Researcher: The target is a PIN domain-containing protein from Cyanophyceae, and the binder is a 65-residue minibinder.

Target: MNLKKIILDTNILISAILNPDGTARKTLEKAYGQFTIVQSEETYQELKTRIYKPKFDKYISNAEREDFLTAMQNNSLFIQTISKISDCRDMEDNKFLELAKDAQAICLITGDKDLLTLKSLNQYQNLIITAREFMELY

Starting binder: QEKIKKEIAMLAAELKRLKAEIRRLMRQMRNNGPNPAIKKMYIRIFFKYIDVLRKYRKAEKELKQ

The predicted pose of the binder on its target:
Amino acid sequence: MNLKKIILDTNILISAILNPDGTARKTLEKAYGQFTIVQSEETYQELKTRIYKPKFDKYISNAEREDFLTAMQNNSLFIQTISKISDCRDMEDNKFLELAKDAQAICLITGDKDLLTLKSLNQYQNLIITAREFMELY
Amino acid sequence: QEKIKKEIAMLAAELKRLKAEIRRLMRQMRNNGPNPAIKKMYIRIFFKYIDVLRKYRKAEKELKQ
């Protein structure tokens, strides 16, 4: 029985570890049991780079960062992306669109305004959703 | 001060229990393959461990001041 595939963007994942009462935390907890979370090498490396930024040192230790990265690595399905997409104004966000296409993900969960702006296009209207929309729809 | 020391001891015991549960769940997934229920339990326990660890570190910092 194959669960539907979803993507959580990097900021959603980081918010989940930082904010115990936040919607991002609830989203990740629900996703882990009901969906297949997908990653690409590119999206995993972005998570790794961003969670180690010094601005998080006050909130999370290196041990917590490593434990979280290991949890994501062990519990995500890794997809090798081959599609090239340039639809997002922020070029670094196109890796999430590429992953969504190549994994056939049902949604990409994000709070990023550059990604959310793409919902005006039919192909992205129901693909790109907020964490709040995810909790309401599923 | 004694209240803080008691809190640290309670938190340390909880961390030990949570870490053991995390190890158990990882072993279960390795031996029997992951399933949705075990994955959900794993992430809940992982987040509980992280939240308790932050309280423990805060309490340790307060004791040292």
């Amino acid at each position: 029985m194959n669960l539907k595939k979803i993507i959580l963007d990097t900021n959603i994942l980081i918010s989940a570890i930082l904010n115990p009462d936040g919607t991002a935390r609830k989203t990740l907890e629900k996703a882990y049991g009901q969906f297949t979370i997908v990653q690409s090498e590119e999206t995993y490396q972005e998570l790794k780079t961003r969670i180690y930024k010094p601005k998080f040192d006050k909130y999370i230790s290196n041990a917590e960062r490593e434990d979280f990265l290991t949890a994501m690595q062990n519990n995500s399905l890794f997809i090798q992306t081959i599609s090239k997409i340039s639809d997002c104004r922020d070029m670094e966000d196109n890796k999430f669109l590429e992953l969504a296409k190549d994994a056939q993900a049902i949604c990409l969960i994000t709070g990023d305004k550059d990604l959310l702006t793409l919902k005006s296009l039919n192909q992205y209207q129901n693909l790109i959703i907020t964490a709040r929309e995810f909790m309401e729809l599923y | 001060q004694e209240k803080i020391k008691k809190e640290i001891a309670m938190l340390a015991a909880e961390l030990k229990r949570l870490k053991a549960e995390i190890r158990r769940l990882m072993r279960q997934m390795r031996n029997n393959g992951p399933n949705p229920a075990i994955k959900k339990m794993y992430i809940r326990i992982f987040f509980k461990y992280i939240d308790v660890l932050r309280k423990y570190r805060k309490a340790e910092k307060e004791l040292k001041q």

Where do they meet?

Modeller: The binder's second helix lies across target helices and loops, where hydrophobic Ile17, Leu28 and Phe68 sit among charged Arg25, Glu29 and Glu64. All structures and binding changes here are computed, not measured, and reflect how a prediction rates each variant's interface.

Researcher: The first trial is M29Q+R54M. Binder Met29 grazes target Asn75, while Arg54 hydrogen-bonds to the target backbone at Ile17, Leu18 and Tyr59. What happens?

Modeller: It scores far below the start, which remains the working design. No reliable pose emerges. Methionine cannot replace arginine's hydrogen bonds, a likely cause, though the substitutions are not separated.

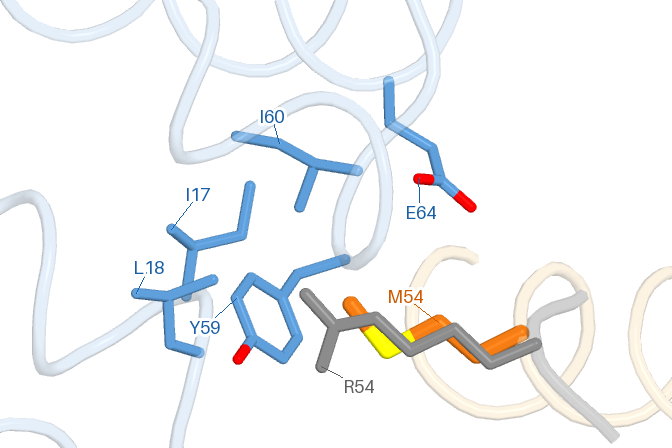
R54M near target Ile17, Leu18 and Tyr59, with the old side chain gray, the new one orange and target residues blue. Dashes in these pictures mark polar contacts in a single prediction; the description keeps to bonds found in a majority of the models.

Researcher: What about I50F, where isoleucine rests against target Glu64?

Modeller: It is predicted to bind more weakly. The ring adds target Ile17 and Ile60, but other binder residues lose contacts with target Glu29, Gly33 and Phe68. Its bulk may shift the helix.

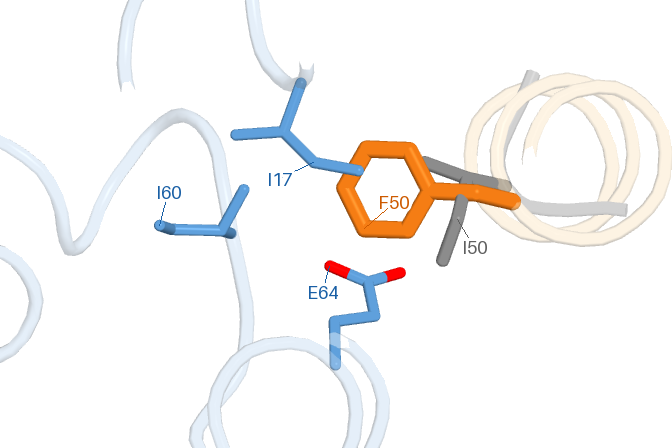
I50F beside target Ile17, Ile60 and Glu64.

Researcher: K19H changes a first-helix lysine that brushes target Asp67. How does it fare?

Modeller: It scores below the working design. Histidine makes no lasting contact and, being shorter and mostly neutral, may forfeit a weak attraction to the aspartate.

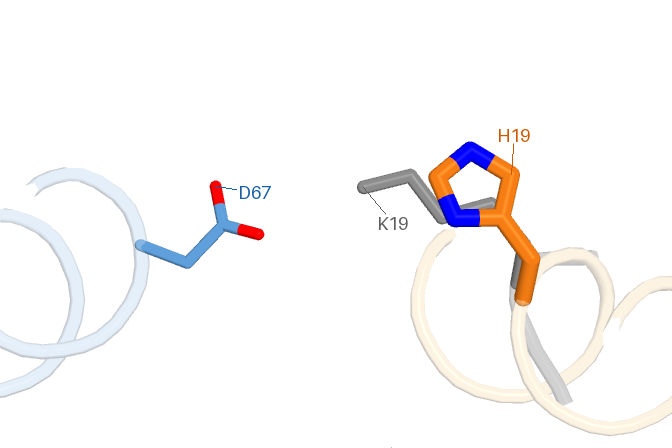
K19H near target Asp67.

Researcher: And R54L alone, replacing the arginine that bonds to the target backbone?

Modeller: That is predicted to destabilize the complex greatly, leaving the binder's placement uncertain. Leucine's side chain donates no hydrogen bonds, which suggests those bonds anchor the helix.

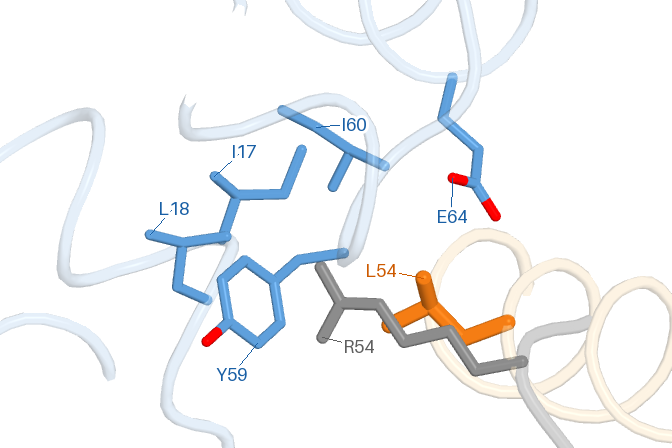
R54L beside target Ile17, Leu18 and Tyr59.

Researcher: In P36F+L53V, the proline touches target Gly33 and the leucine target Glu64. The result?

Modeller: It scores about level with the working design and is not kept. Binder Phe36 adds target Leu3 and Gln34, and Val53 still meets target Glu64, while binder Phe47 loses target Phe68. Gains and losses may cancel.

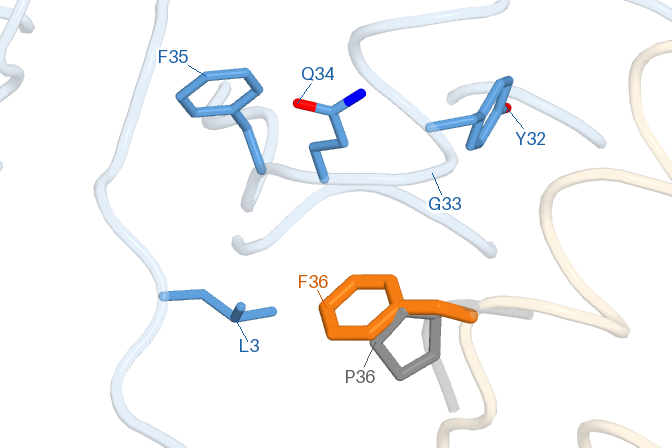
P36F near target Leu3, Gly33 and Gln34.

Researcher: What of F47W+R54L? Besides the backbone-bonding arginine, it replaces a ring lying against target Ala16, Ile17, Arg25, Leu28, Glu29 and Phe68.

Modeller: The pair is predicted to bind much more weakly, with no dependable pose. R54L does that alone, so tryptophan cannot be judged.

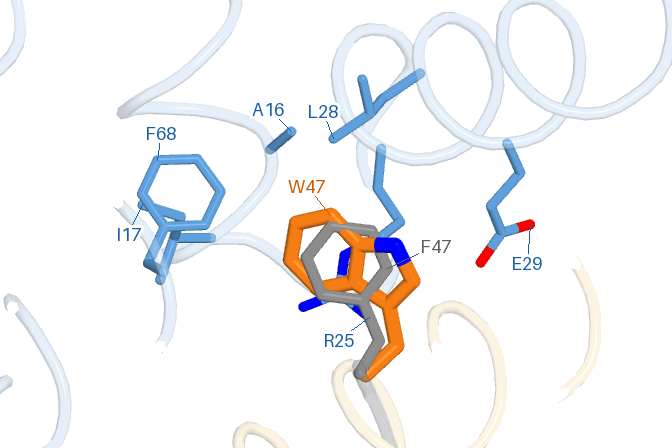
F47W among target Ile17, Arg25, Leu28 and Phe68.

Researcher: And K39L+I43F? Both original residues touch target Tyr32, and the isoleucine also meets target Glu29.

Modeller: This scores below the working design. Both replacements keep target Tyr32 and reach Asn75, while the ring trades target Glu29 for Ala71. Either the added bulk or the lost charge could be responsible.

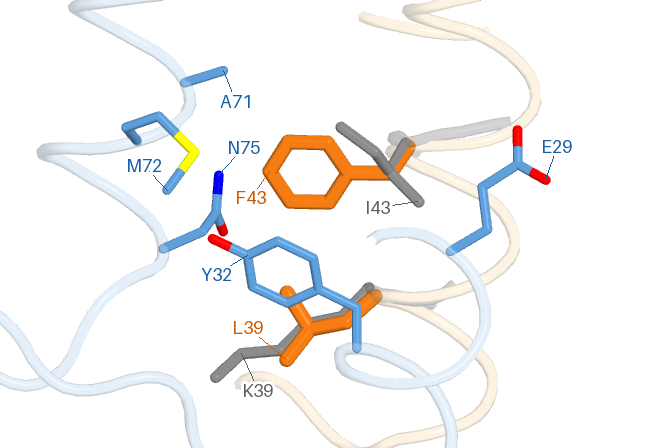
K39L+I43F near target Tyr32, Ala71 and Asn75.

Researcher: I50F+L53Q changes two residues that lie against target Glu64. How does it compare?

Modeller: It is predicted to bind more tightly and becomes the working design. Binder Phe50 again reaches target Ile17 and Ile60, and Gln53 stays against target Glu64. Binder Tyr42 gains target Tyr32, and Arg57 bonds to target Tyr59's backbone. Since I50F alone scores below the start, Gln53 makes the difference here, perhaps because a flexible polar neighbour lets the ring settle beside the glutamate.

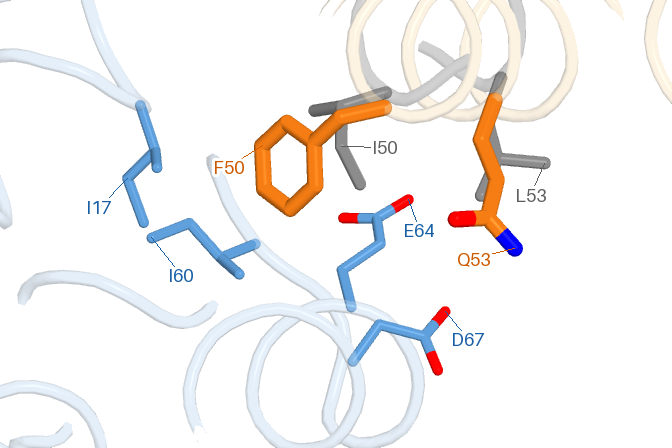
I50F+L53Q beside target Ile17, Ile60 and Glu64.

Researcher: What about I43V+F50R? Binder Ile43 now touches target Tyr32, and Phe50 has the contacts just described.

Modeller: It scores far below the new working design and cannot be placed reliably. A charge probably suits target Ile17 and Ile60 poorly, though the smaller valine may contribute.

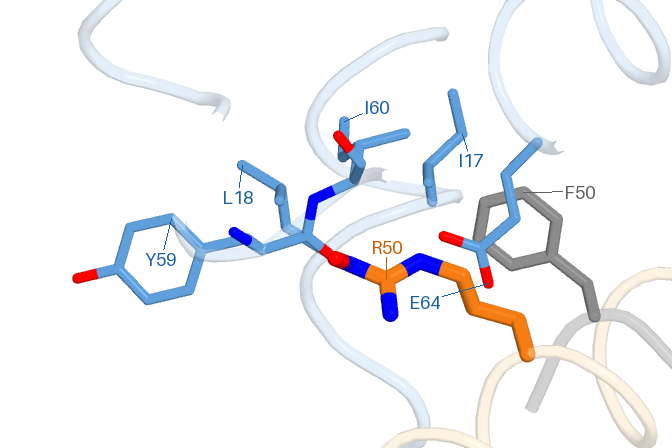
F50R near target Ile17, Ile60 and Glu64.

Researcher: Consider F46V+R57K. Binder Phe46 covers target Asp67, Phe68 and Ala71. Binder Arg57 bonds to target Tyr59's backbone, touches Ser61 and forms a salt bridge with Glu64.

Modeller: Together they are predicted to destabilize the complex severely. Valine makes no persistent contact, and lysine only skims target Ser61. Both may lack the reach, and retaining the charge does not preserve the salt bridge.

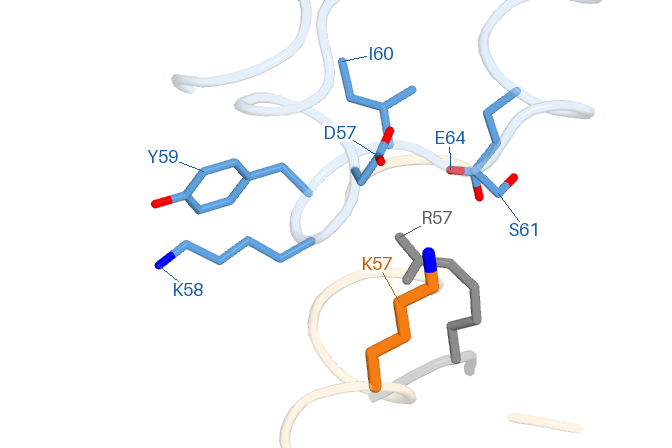
R57K near target Tyr59, Ser61 and Glu64.

Researcher: And D51Y? The aspartate touches target Pro20 and forms a salt bridge with target Arg25.

Modeller: It is predicted to bind far more weakly, and no trustworthy pose appears. A bulky neutral ring cannot pair charges with the arginine and may crowd the proline.

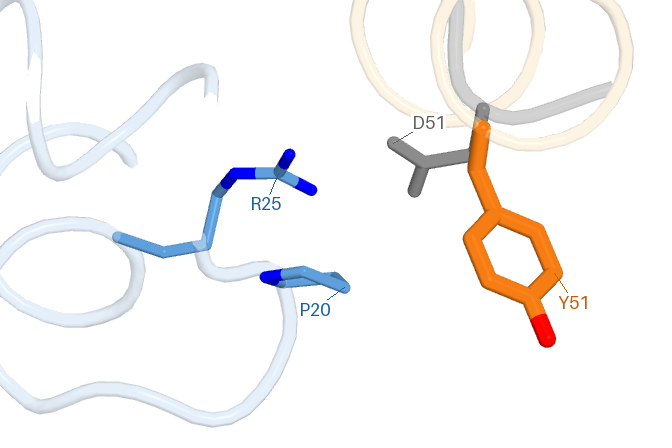
D51Y beside target Pro20 and Arg25.

Researcher: F47I replaces the ring lying against target Ile17, Arg25, Leu28 and Glu29. What follows?

Modeller: It scores far below the working design, without a settled pose. Hydrophobicity alone seems insufficient, and isoleucine's branch next to the backbone may fit badly.

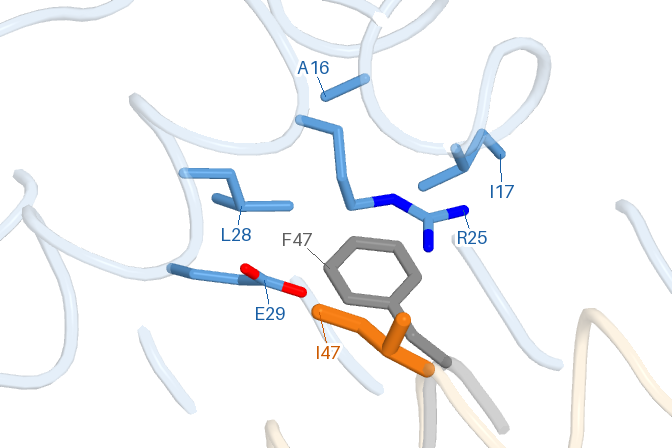
F47I among target Ile17, Arg25, Leu28 and Glu29.

Researcher: What about K40H+R57V? The lysine skims target Tyr32 and Gly33, and the arginine holds target Tyr59, Ser61 and Glu64.

Modeller: This variant is predicted to bind more weakly. Histidine bonds to target Glu29's backbone and touches Gly33, but valine has no regular partner. That loss probably outweighs the gain.

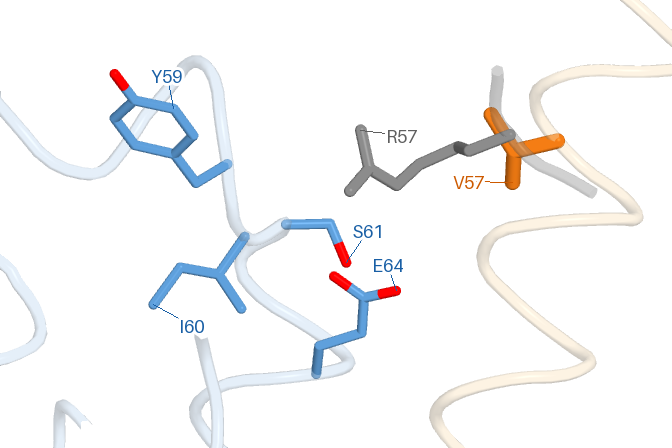
R57V near target Tyr59, Ser61 and Glu64.

Researcher: Q53H+R57I replaces the glutamine touching target Glu64 and the arginine paired with it. The outcome?

Modeller: It is predicted to destabilize the complex greatly, and the pose is unresolved. Losing arginine's polar bonds is a plausible cause, but histidine may share the blame.

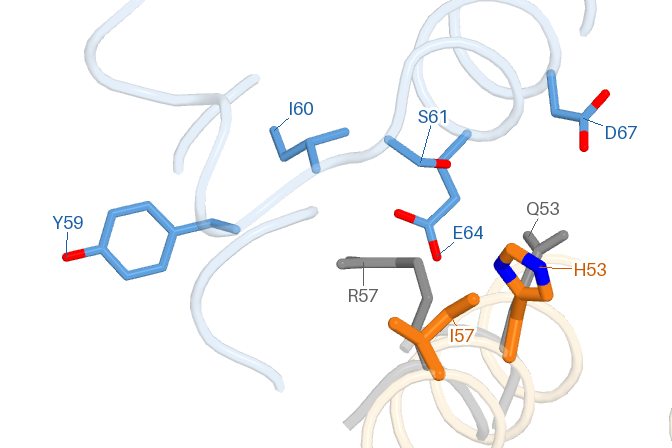
Q53H+R57I near target Tyr59, Ser61 and Glu64.

Researcher: And D51E+R57H, at the salt bridges to target Arg25 and Glu64, respectively?

Modeller: It scores far below the working design, with no convincing placement. Glutamate keeps the charge but adds length, while histidine is short and mostly neutral. Either could upset the pairing.

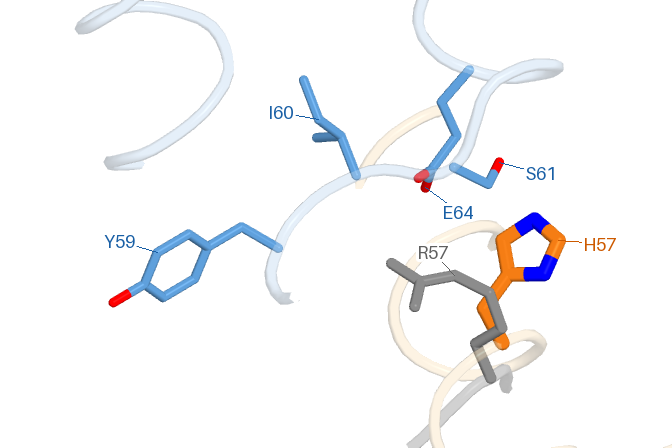
R57H beside target Tyr59, Ser61 and Glu64.

Researcher: In K40E+R44K, the lysine brushes target Tyr32 and Gly33, and the arginine has no consistent contact. What happens?

Modeller: The pair is predicted to stabilize the complex and joins the working design. Binder Glu40 grazes target Gly33 and Gln34, and Lys44 grazes target Glu29. Such faint contacts do not explain the gain, and neither substitution can be credited alone.

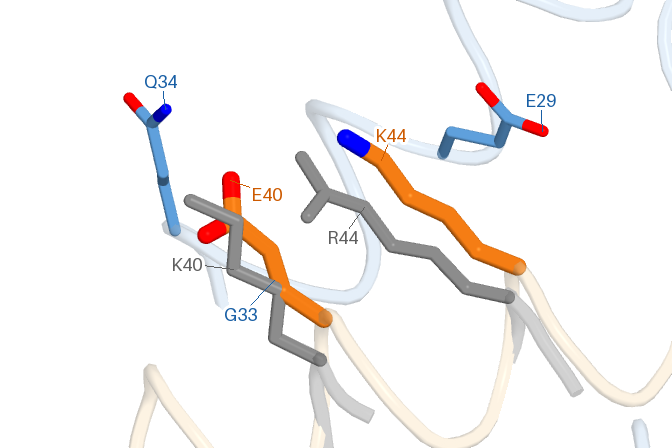
K40E+R44K near target Glu29, Gly33 and Gln34.

Researcher: What about F47L? The ring currently meets target Ala16, Ile17, Arg25, Leu28 and Glu29.

Modeller: It scores far above the working design and is carried forward. Leucine touches just target Arg25 and Phe68. Binder Glu40 gains target Glu29, while Arg54 loses its bond to target Leu18. Smaller than phenylalanine and branched farther out than isoleucine, leucine may let the helix seat better.

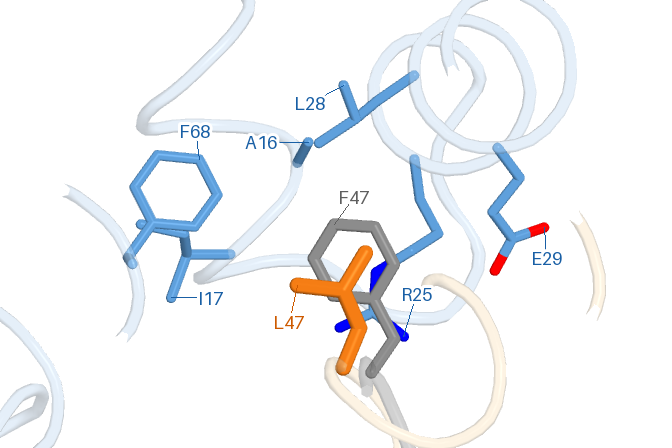
F47L among target Arg25, Leu28, Glu29 and Phe68.

Researcher: And E2I+I43F? Binder Glu2 has no stable target contact, while Ile43 lies against target Glu29 and Tyr32.

Modeller: It is predicted to bind much more weakly. Binder Ile2 remains unengaged, and the ring meets target Leu28, Tyr32, Met72 and Asn75. Despite some gains elsewhere, binder Lys39 loses target Tyr32 and Asn75, and Glu40 loses target Glu29. The ring may displace its neighbours, although I43F never appears alone.

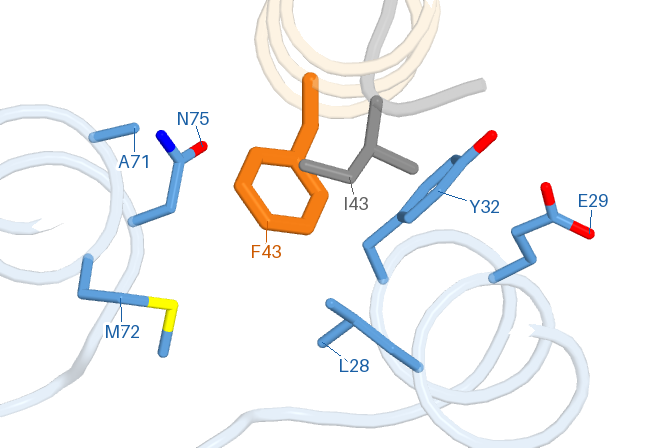
I43F among target Leu28, Tyr32, Met72 and Asn75.

Researcher: Which design is best overall?

Modeller: The one carrying K40E+R44K+F47L+I50F+L53Q, which scores far above the start and has a confidently predicted interface.

Final binder: QEKIKKEIAMLAAELKRLKAEIRRLMRQMRNNGPNPAIKEMYIKIFLKYFDVQRKYRKAEKELKQ

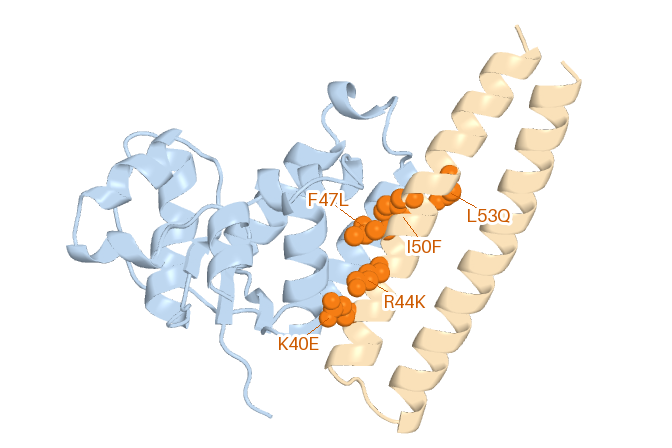
The final complex, with the target pale blue, the binder pale orange and side chains that differ from the start as orange spheres.

Researcher: So what does this target want from a binder?

Modeller: The predictions favor a helix with a carefully sized hydrophobic centre. Binder Ile43 lies against target Tyr32, and binder Phe46, Leu47 and Phe50 gather around target Phe68. Leucine is preferred at 47 over phenylalanine and especially isoleucine, while the ring at 50 is favored when accompanied by Gln53.

They also favor polar anchors: binder Asp51 paired with target Arg25, Arg54 bonded to target Ile17's backbone, and Arg57 holding target Tyr59 and Glu64. At the other end, binder Lys39 bonds to target Tyr32 and Asn75, and Glu40 and Lys44, favored as a pair, meet target Glu29.

The predictions argue against hydrophobic replacements at binder position 54, tyrosine at 51 and histidine at 19. From combined substitutions only, they also discourage replacing Arg57, shrinking Phe46, or placing a charge at 50 or a ring at 43.